The target was a VOC domain-containing protein, a member of the vicinal oxygen chelate family. The site bound in the models consisted mainly of two helical stretches and nearby loops, with both charged and nonpolar side chains.

Target sequence: MAKLNHIGIYVKNLEKSLAFYDEVFGFKVIHTFTSGEAKMSMIDIGGGVLELIQRPGSPAAPPDGNWCHMAIHDPQFDETLDKIEKMGFATRKITIPDGNRLCFFSDPDGHVIEIMEKGI

The binder was a nanobody that began as: QVQLQESGGGLVQAGGSLRLSCAASGSTDGITGMGWYRQAPGKQREFVAISLRKGGLYAGSVKGRFTISRDNAKNTVYLQMNSLEPEDTAVYYCNVEQGVRDYWGQGTQVTVSA

Predicted complex (target, then binder):
């Protein structure tokens, strides 16, 4: 049976992105490797793997035209939200009809992240 | 356009301290991050720290020893470097982020002797 292995995103600076995901969520590196001029780190996101890819000319995420995002169920929702806001990231907060609170923000390269107080 | 003026580099013995400064001038509206990268001889430029609106991010190798701070009224970022080690020897470059643009200083040499 086919299974999701990982999702890859491009970043301008690998160590800066690693610092961001560690500071915001505590996500830790599983594995780091290189291929040519590209550097990659796999980070454990708590039920999956996110691959951070730094290569010459790494593209930024599309501005405002979010056709995808990563959603993280974060039991420490208020603590994480406070951290993001203190860092100065713009947030968009939504409460859906069942009372679940959501917050959308972007990582340093513009990749959209949603945090959810309650899982699906 | 943004112009950057760095200062504070020099020679110091291991275990010592230095404080780097970088002042941004010109069209400074919309600056989001101010920070530092470094490049040792024969190595790639690497991330050191960045001050965001509040708080900052640090490379693992400097966390706990370096402190970044920012004076928004002066558009100036500071890097307090404590417990310096010979491995911290590098040219340190100020970096300022403004929208999709990055601005870079000319670099200041930091040398840590054993």
């Amino acid at each position: 049976m086919a299974k999701l292995n990982h999702i890859g995103i491009y970043v301008k600076n690998l160590e800066k992105s690693l610092a961001f995901y560690d500071e915001v969520f505590g996500f830790k590196v599983i594995h780091t490797f290189t291929s040519g001029e590209a550097k990659m780190s796999m980070i454990d996101i708590g039920g999956g793997v996110l691959e951070l890819i730094q290569r010459p000319g790494s593209p930024a995420a599309p501005p405002d035209g979010n056709w995808c995002h990563m959603a993280i169920h974060d039991p420490q929702f208020d603590e994480t939200l406070d951290k993001i806001e203190k860092m100065g990231f713009a947030t968009r907060k939504i409460t859906i009809p069942d009372g679940n609170r959501l917050c959308f923000f972007s990582d340093p390269d513009g990749h959209v992240i949603e945090i959810m107080e309650k899982g699906i | 356009q943004v112009q950057l003026q760095e200062s504070g580099g020099g020679l110091v013995q291991a275990g010592g301290s230095l404080r780097l400064s970088c002042a941004a001038s010109g069209s400074t509206d919309g600056i989001t991050g101010m920070g530092w990268y470094r490049q040792a001889p024969g190595k790639q430029r690497e991330f050191v720290a960045i001050s965001l609106r509040k708080g900052g991010l640090y490379a693992g190798s400097v966390k706990g020893r370096f402190t970044i701070s920012r004076d928004n009224a002066k558009n100036t970022v500071y890097l307090q470097m404590n417990s310096l080690e010979p491995e911290d020897t590098a040219v340190y470059y100020c970096n300022v982020e403004q929208g999709v643009r990055d601005y870079w200083g000319q670099g200041t040499q930091v040398t840590v002797s054993a």

Nothing here was measured: the structures were predicted, and each outcome came from comparing computed interfaces. Residues are numbered sequentially along each chain, not by an antibody scheme, and all mutations were in the binder.

The first design carried Leu52Val/Lys54Arg in CDR2. Leu52 had rested against target Met87 and Phe89, while Lys54 made a backbone hydrogen bond with target Lys86. Predicted binding was essentially unchanged, and the starting design was retained. The shorter Val52 reached only Met87, and Arg54 kept the backbone bond while placing its positive charge near Lys86.

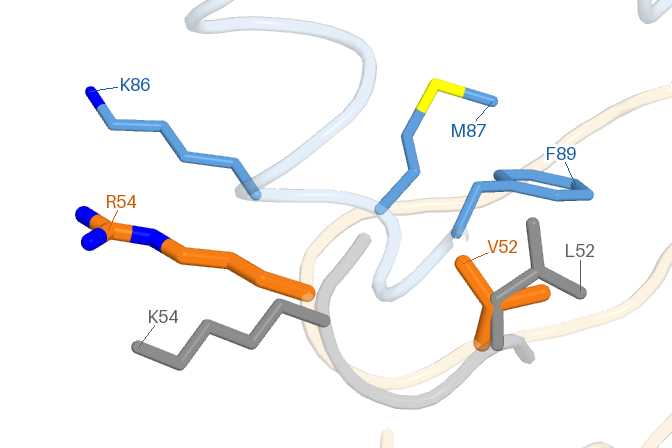
Leu52Val/Lys54Arg, with old side chains in gray, new ones in orange, and target Lys86, Met87 and Phe89 in blue. These views use one predicted model apiece and draw its polar contacts as dashes; the text follows the consensus of the predictions, so the two can differ.

Leu57Ile altered a CDR2 residue that lay against target helix residues Ala19, Phe20 and Glu23. The modelled interface deteriorated sharply, and the binder could not be placed reliably. Branching next to the backbone may fit poorly here, though no contacts were available to confirm this.

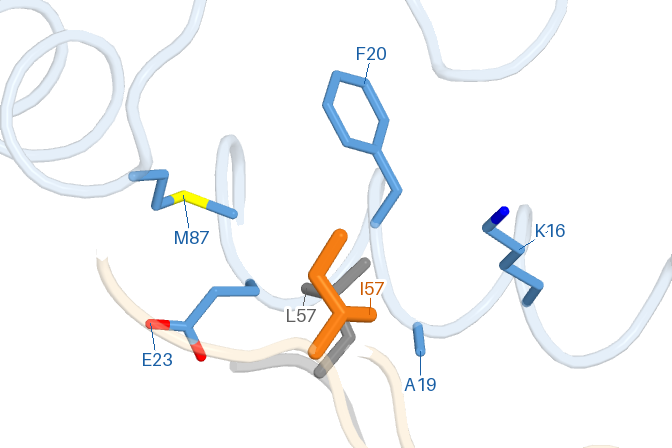
Leu57Ile beside target Ala19, Phe20 and Glu23.

Leu52Tyr replaced the leucine touching target Met87 and Phe89. It was predicted to boost binding and became the best design so far. Tyr52 kept both partners, while binder Tyr37 met target Asn13 and the backbone of binder Val100 hydrogen-bonded to target Lys12. The tyrosine ring may have covered the nonpolar patch better and helped seat the binder.

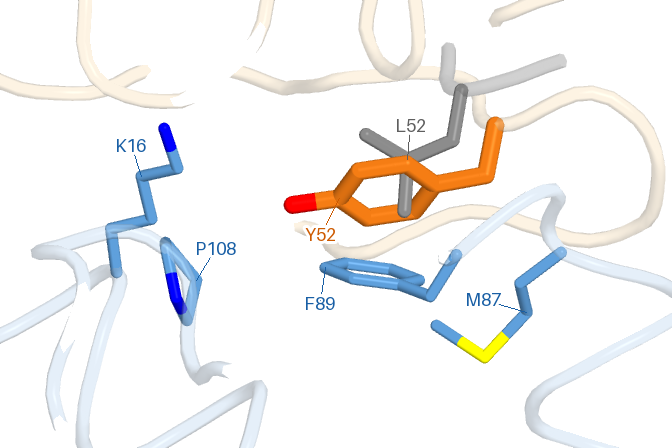
Leu52Tyr near target Met87, Phe89 and Pro108.

Leu57Trp/Glu97Gln changed both the leucine on target Ala19, Phe20 and Glu23 and a CDR3 glutamate that formed a salt bridge with target Lys16. The pair scored below the best design so far. The pose shifted, with Trp57 lying on target Leu18, Ala19 and Asp22, and Gln97 hydrogen-bonding to Lys16 and the backbone of target Pro108. Added bulk, lost charge pairing or both could have been responsible.

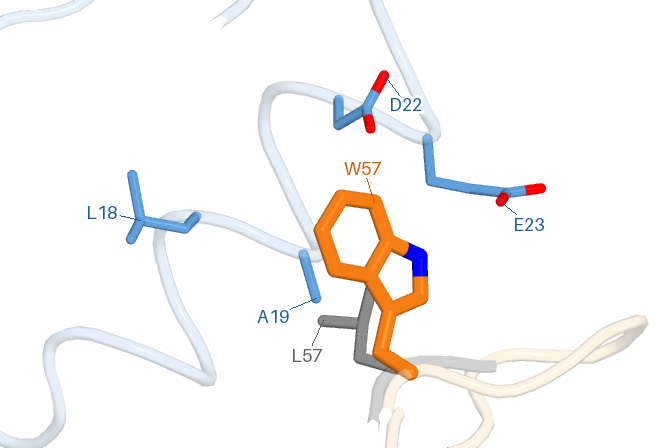
Leu57Trp near target Leu18, Ala19, Asp22 and Glu23, with the old binder laid onto the new pose.

Gly56Thr added a side chain at a CDR2 position with no stable target contact. Predicted binding was reduced. Thr56 only grazed target Glu23, while binder Arg53 and Val100 lost their backbone hydrogen bonds to target Met87 and Lys12, respectively. The loop may need glycine's flexibility here.

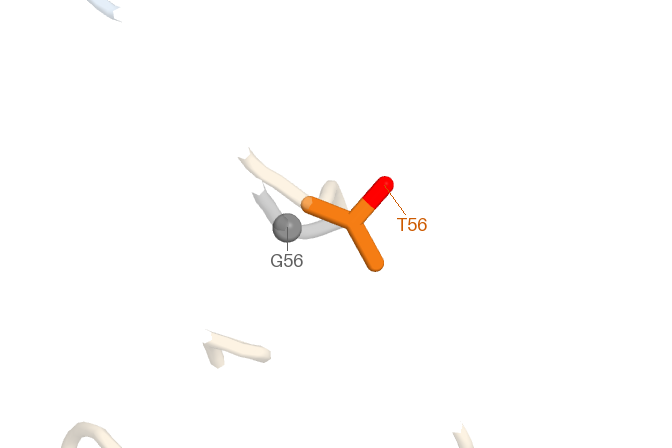
Gly56Thr, with no target residue close enough to be drawn.

Gly55Ile/Asp102Glu altered a CDR2 glycine that lacked a steady partner and a CDR3 aspartate salt-bridged to target Lys12. The modelled interface improved, and both mutations were carried forward. Ile55 settled on target Met87, Glu102 kept the salt bridge, and binder Tyr52 traded Met87 for target Pro108. The added nonpolar contact is a plausible cause, although neither mutation was tested alone.

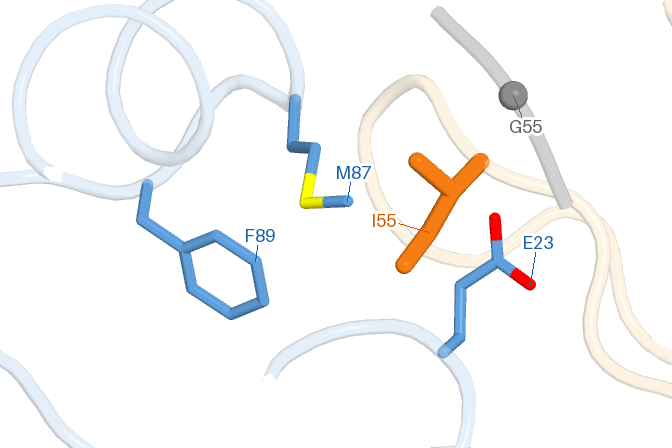
Gly55Ile beside target Glu23, Met87 and Phe89.

Tyr52Trp enlarged the ring that now touched target Phe89 and Pro108. This mutation was expected to hurt binding. Trp52 also reached target Lys16, Phe20 and Met87, but binder Ile50 lost Lys16 and binder Lys54 lost a backbone bond with Met87. The larger ring probably gained its contacts at its neighbours' expense.

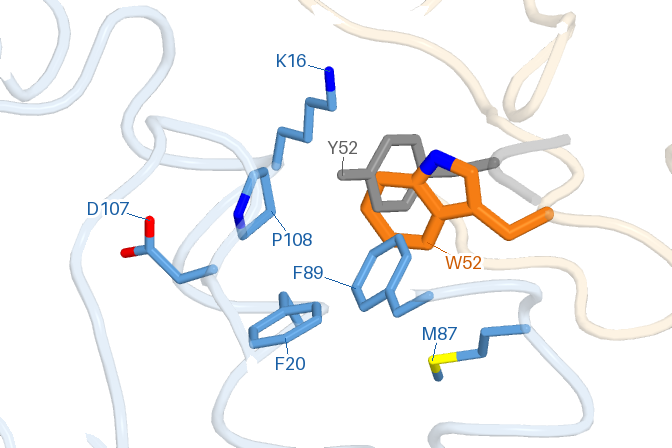
Tyr52Trp among target Lys16, Phe20, Met87, Phe89 and Pro108.

Ile50His replaced a CDR2 side chain that leaned on target Lys16. The design scored below the best so far. His50 still touched Lys16, but binder Tyr52 left target Pro108 and the backbone bond from binder Lys54 disappeared. A polar ring may suit lysine's hydrocarbon stem less well than an aliphatic group does.

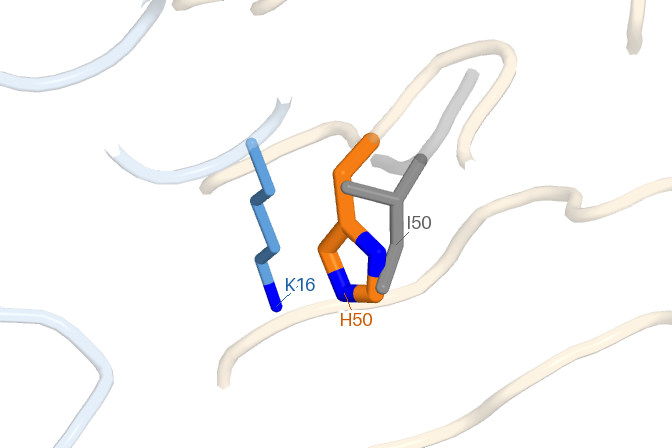
Ile50His beside target Lys16.

Tyr52Leu/Leu57Ile changed the tyrosine on target Phe89 and Pro108 and the leucine on target Ala19, Phe20 and Glu23. Together they were predicted to diminish binding. Leu52 touched target Met87 and Phe89, and Ile57 this time kept all three helix contacts. Each residue had been disfavored separately, so both may have contributed.

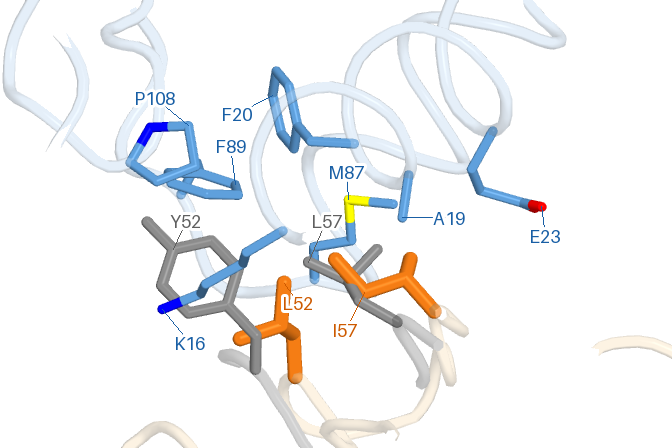
Tyr52Leu/Leu57Ile near target Ala19, Phe20, Glu23, Met87, Phe89 and Pro108.

Next came Lys54Trp/Tyr58Glu. Lys54 had touched target Met87 and Gly88, bonding to the Met87 backbone, while Tyr58 only brushed target Ala19. The design scored about level with the best so far and was not kept. Trp54 made its backbone bond with target Lys86 instead, and Glu58 stayed marginal, suggesting that neither side chain mattered much.

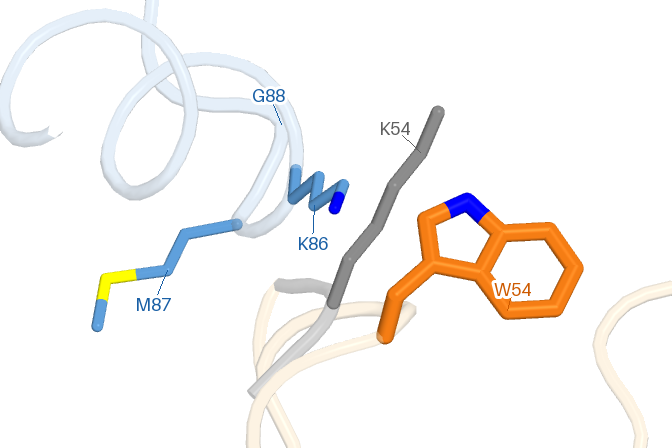
Lys54Trp beside target Lys86, Met87 and Gly88.

Arg53Gly removed a CDR2 side chain that lay over target Gly88 and Phe89. Predicted binding was improved, making this the best design so far. Gly53 took over the backbone bond with target Met87 from binder Lys54, binder Tyr52 regained Met87, and binder Ile55 reached target Glu23. Shedding a long, positive side chain near a lysine-bearing target helix may have let the loop settle.

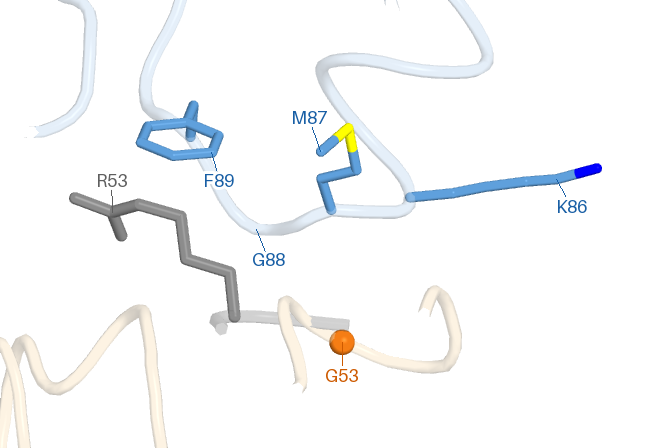
Arg53Gly near target Lys86, Met87, Gly88 and Phe89.

Tyr52Phe/Leu57Met took the hydroxyl from the ring on target Met87, Phe89 and Pro108, and replaced the leucine on target Ala19, Phe20 and Glu23. The modelled interface deteriorated. Phe52 exchanged Pro108 for target Lys16, Met57 kept the helix contacts, and binder Gly53 lost its backbone bond. The hydroxyl may help orient the ring, but methionine's flexibility could equally have been the cause.

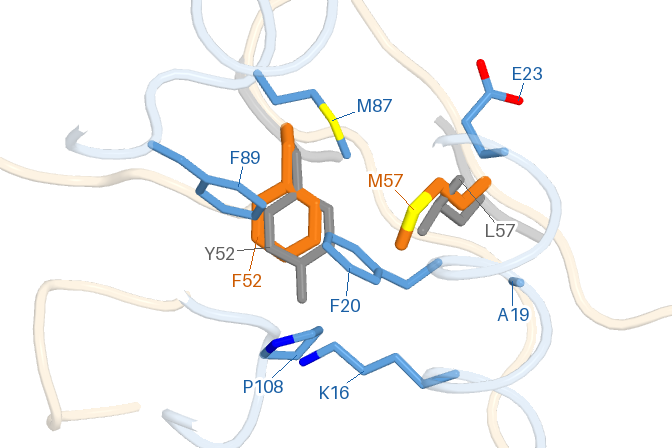
Tyr52Phe/Leu57Met near target Lys16, Ala19, Phe20, Met87, Phe89 and Pro108.

Tyr52Ile/Val100Tyr altered the same tyrosine and a CDR3 valine that touched target Ala60 and Asp109. The combination was expected to hurt binding. Ile52 did not reach target Pro108, and Tyr100 found no lasting partner, so lost packing at either position could explain the result.

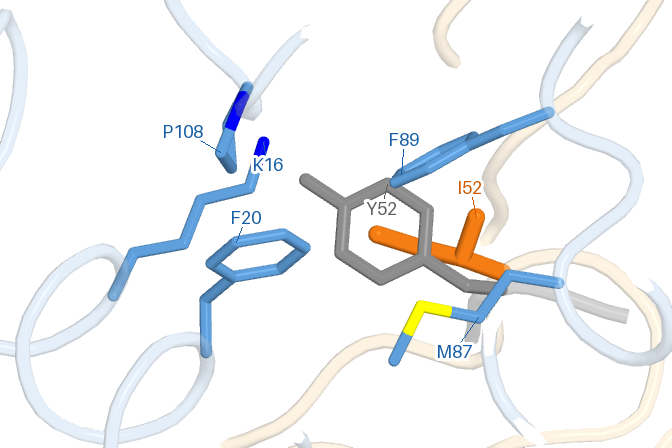
Tyr52Ile near target Met87, Phe89 and Pro108.

Gly53Tyr replaced the glycine bonded to the backbone of target Met87. Predicted binding hardly changed, and glycine stayed. Tyr53 lay on target Gly88 and Phe89, as arginine had, and the backbone bond passed back to binder Lys54. Bulk was thus tolerated, suggesting that arginine's drawback had been its charge or flexibility.

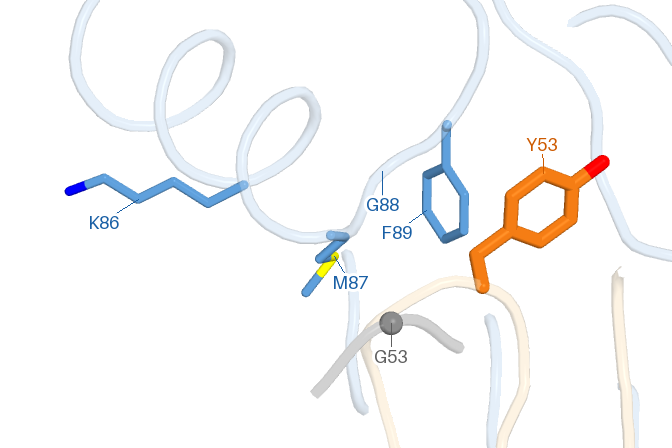
Gly53Tyr beside target Met87, Gly88 and Phe89.

Ile50Val/Ile55Lys changed one isoleucine on target Lys16 and another on target Glu23, Lys83 and Met87. The design scored on a par with the best so far and was set aside. Val50 still touched Lys16, while Lys55 lost Lys83 but kept the other two contacts and formed a salt bridge with Glu23. The charge pair may have offset some lost packing.

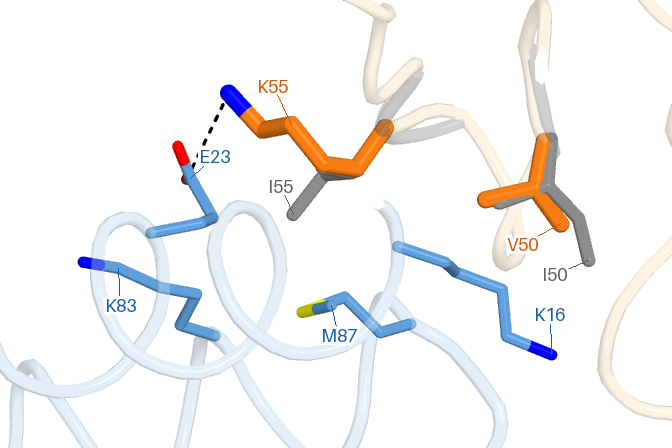
Ile50Val/Ile55Lys near target Lys16, Glu23, Lys83 and Met87.

Gly53Pro again replaced the glycine bonded to target Met87. It was predicted to diminish binding. Pro53 touched Met87 without the hydrogen bond, and binder Tyr52 lost target Pro108. Proline lacks a backbone NH and restricts the chain, either of which could have unsettled the loop.

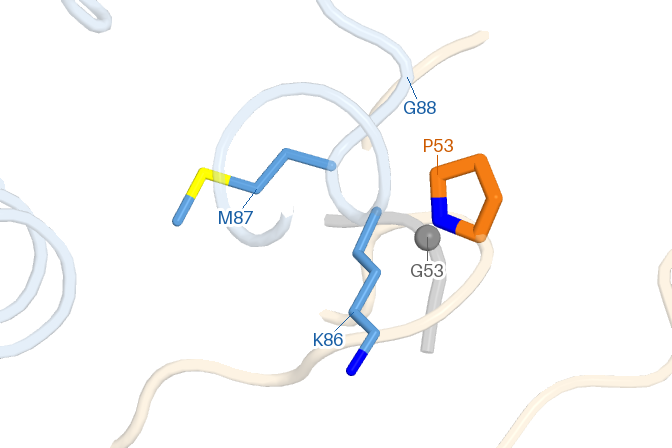
Gly53Pro beside target Lys86, Met87 and Gly88.

Tyr52Ile, now alone, replaced the ring on target Met87, Phe89 and Pro108. Predicted binding was reduced. Ile52 kept only the first two partners, and binder Tyr37, Gly53 and Gly60 lost contacts with target Asn13, Met87 and Glu15, respectively. The same losses had accompanied Tyr52Ile/Val100Tyr, so the change at position 52 probably sufficed to cause them there too.

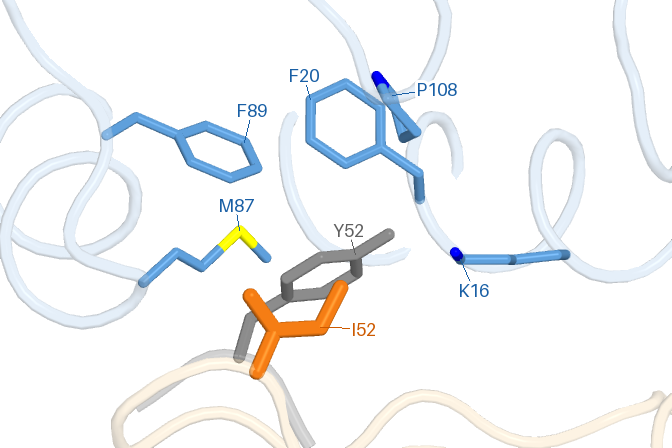
Tyr52Ile among target Lys16, Phe20, Met87, Phe89 and Pro108.

The best design overall carried Leu52Tyr/Arg53Gly/Gly55Ile/Asp102Glu. It scored far above the starting nanobody, and its interface was predicted with confidence.

Final sequence: QVQLQESGGGLVQAGGSLRLSCAASGSTDGITGMGWYRQAPGKQREFVAISYGKIGLYAGSVKGRFTISRDNAKNTVYLQMNSLEPEDTAVYYCNVEQGVREYWGQGTQVTVSA

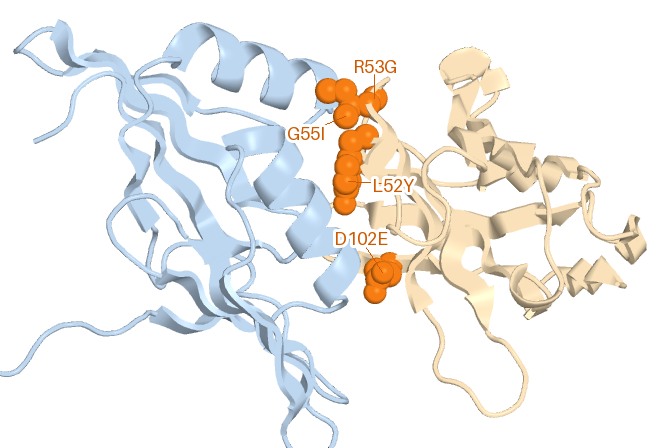
The final complex, with the target in pale blue, the binder in pale orange and the side chains that differ from the start as orange spheres.

The predictions favored a binder whose CDR2 covered the target's nonpolar surface with closely fitted side chains. Tyrosine was preferred at position 52, against target Met87, Phe89 and Pro108, and leucine at 57, against target Ala19, Phe20 and Glu23. Between them, the favored loop had glycine or tyrosine at 53, a backbone hydrogen bond to target Met87, isoleucine or perhaps lysine at 55, and glycine at 56. Target Lys16 was met by an aliphatic residue at binder position 50, framework Phe47 and the charge of Glu97, while binder Val100 and Glu102 contacted target loops, although these CDR3 residues were never tested singly.

The predictions disfavored tryptophan or aliphatic residues at binder position 52, arginine or proline at 53, histidine at 50, threonine at 56 and especially isoleucine at 57. Extra contacts from one side chain were not expected to help when they cost its neighbours their own.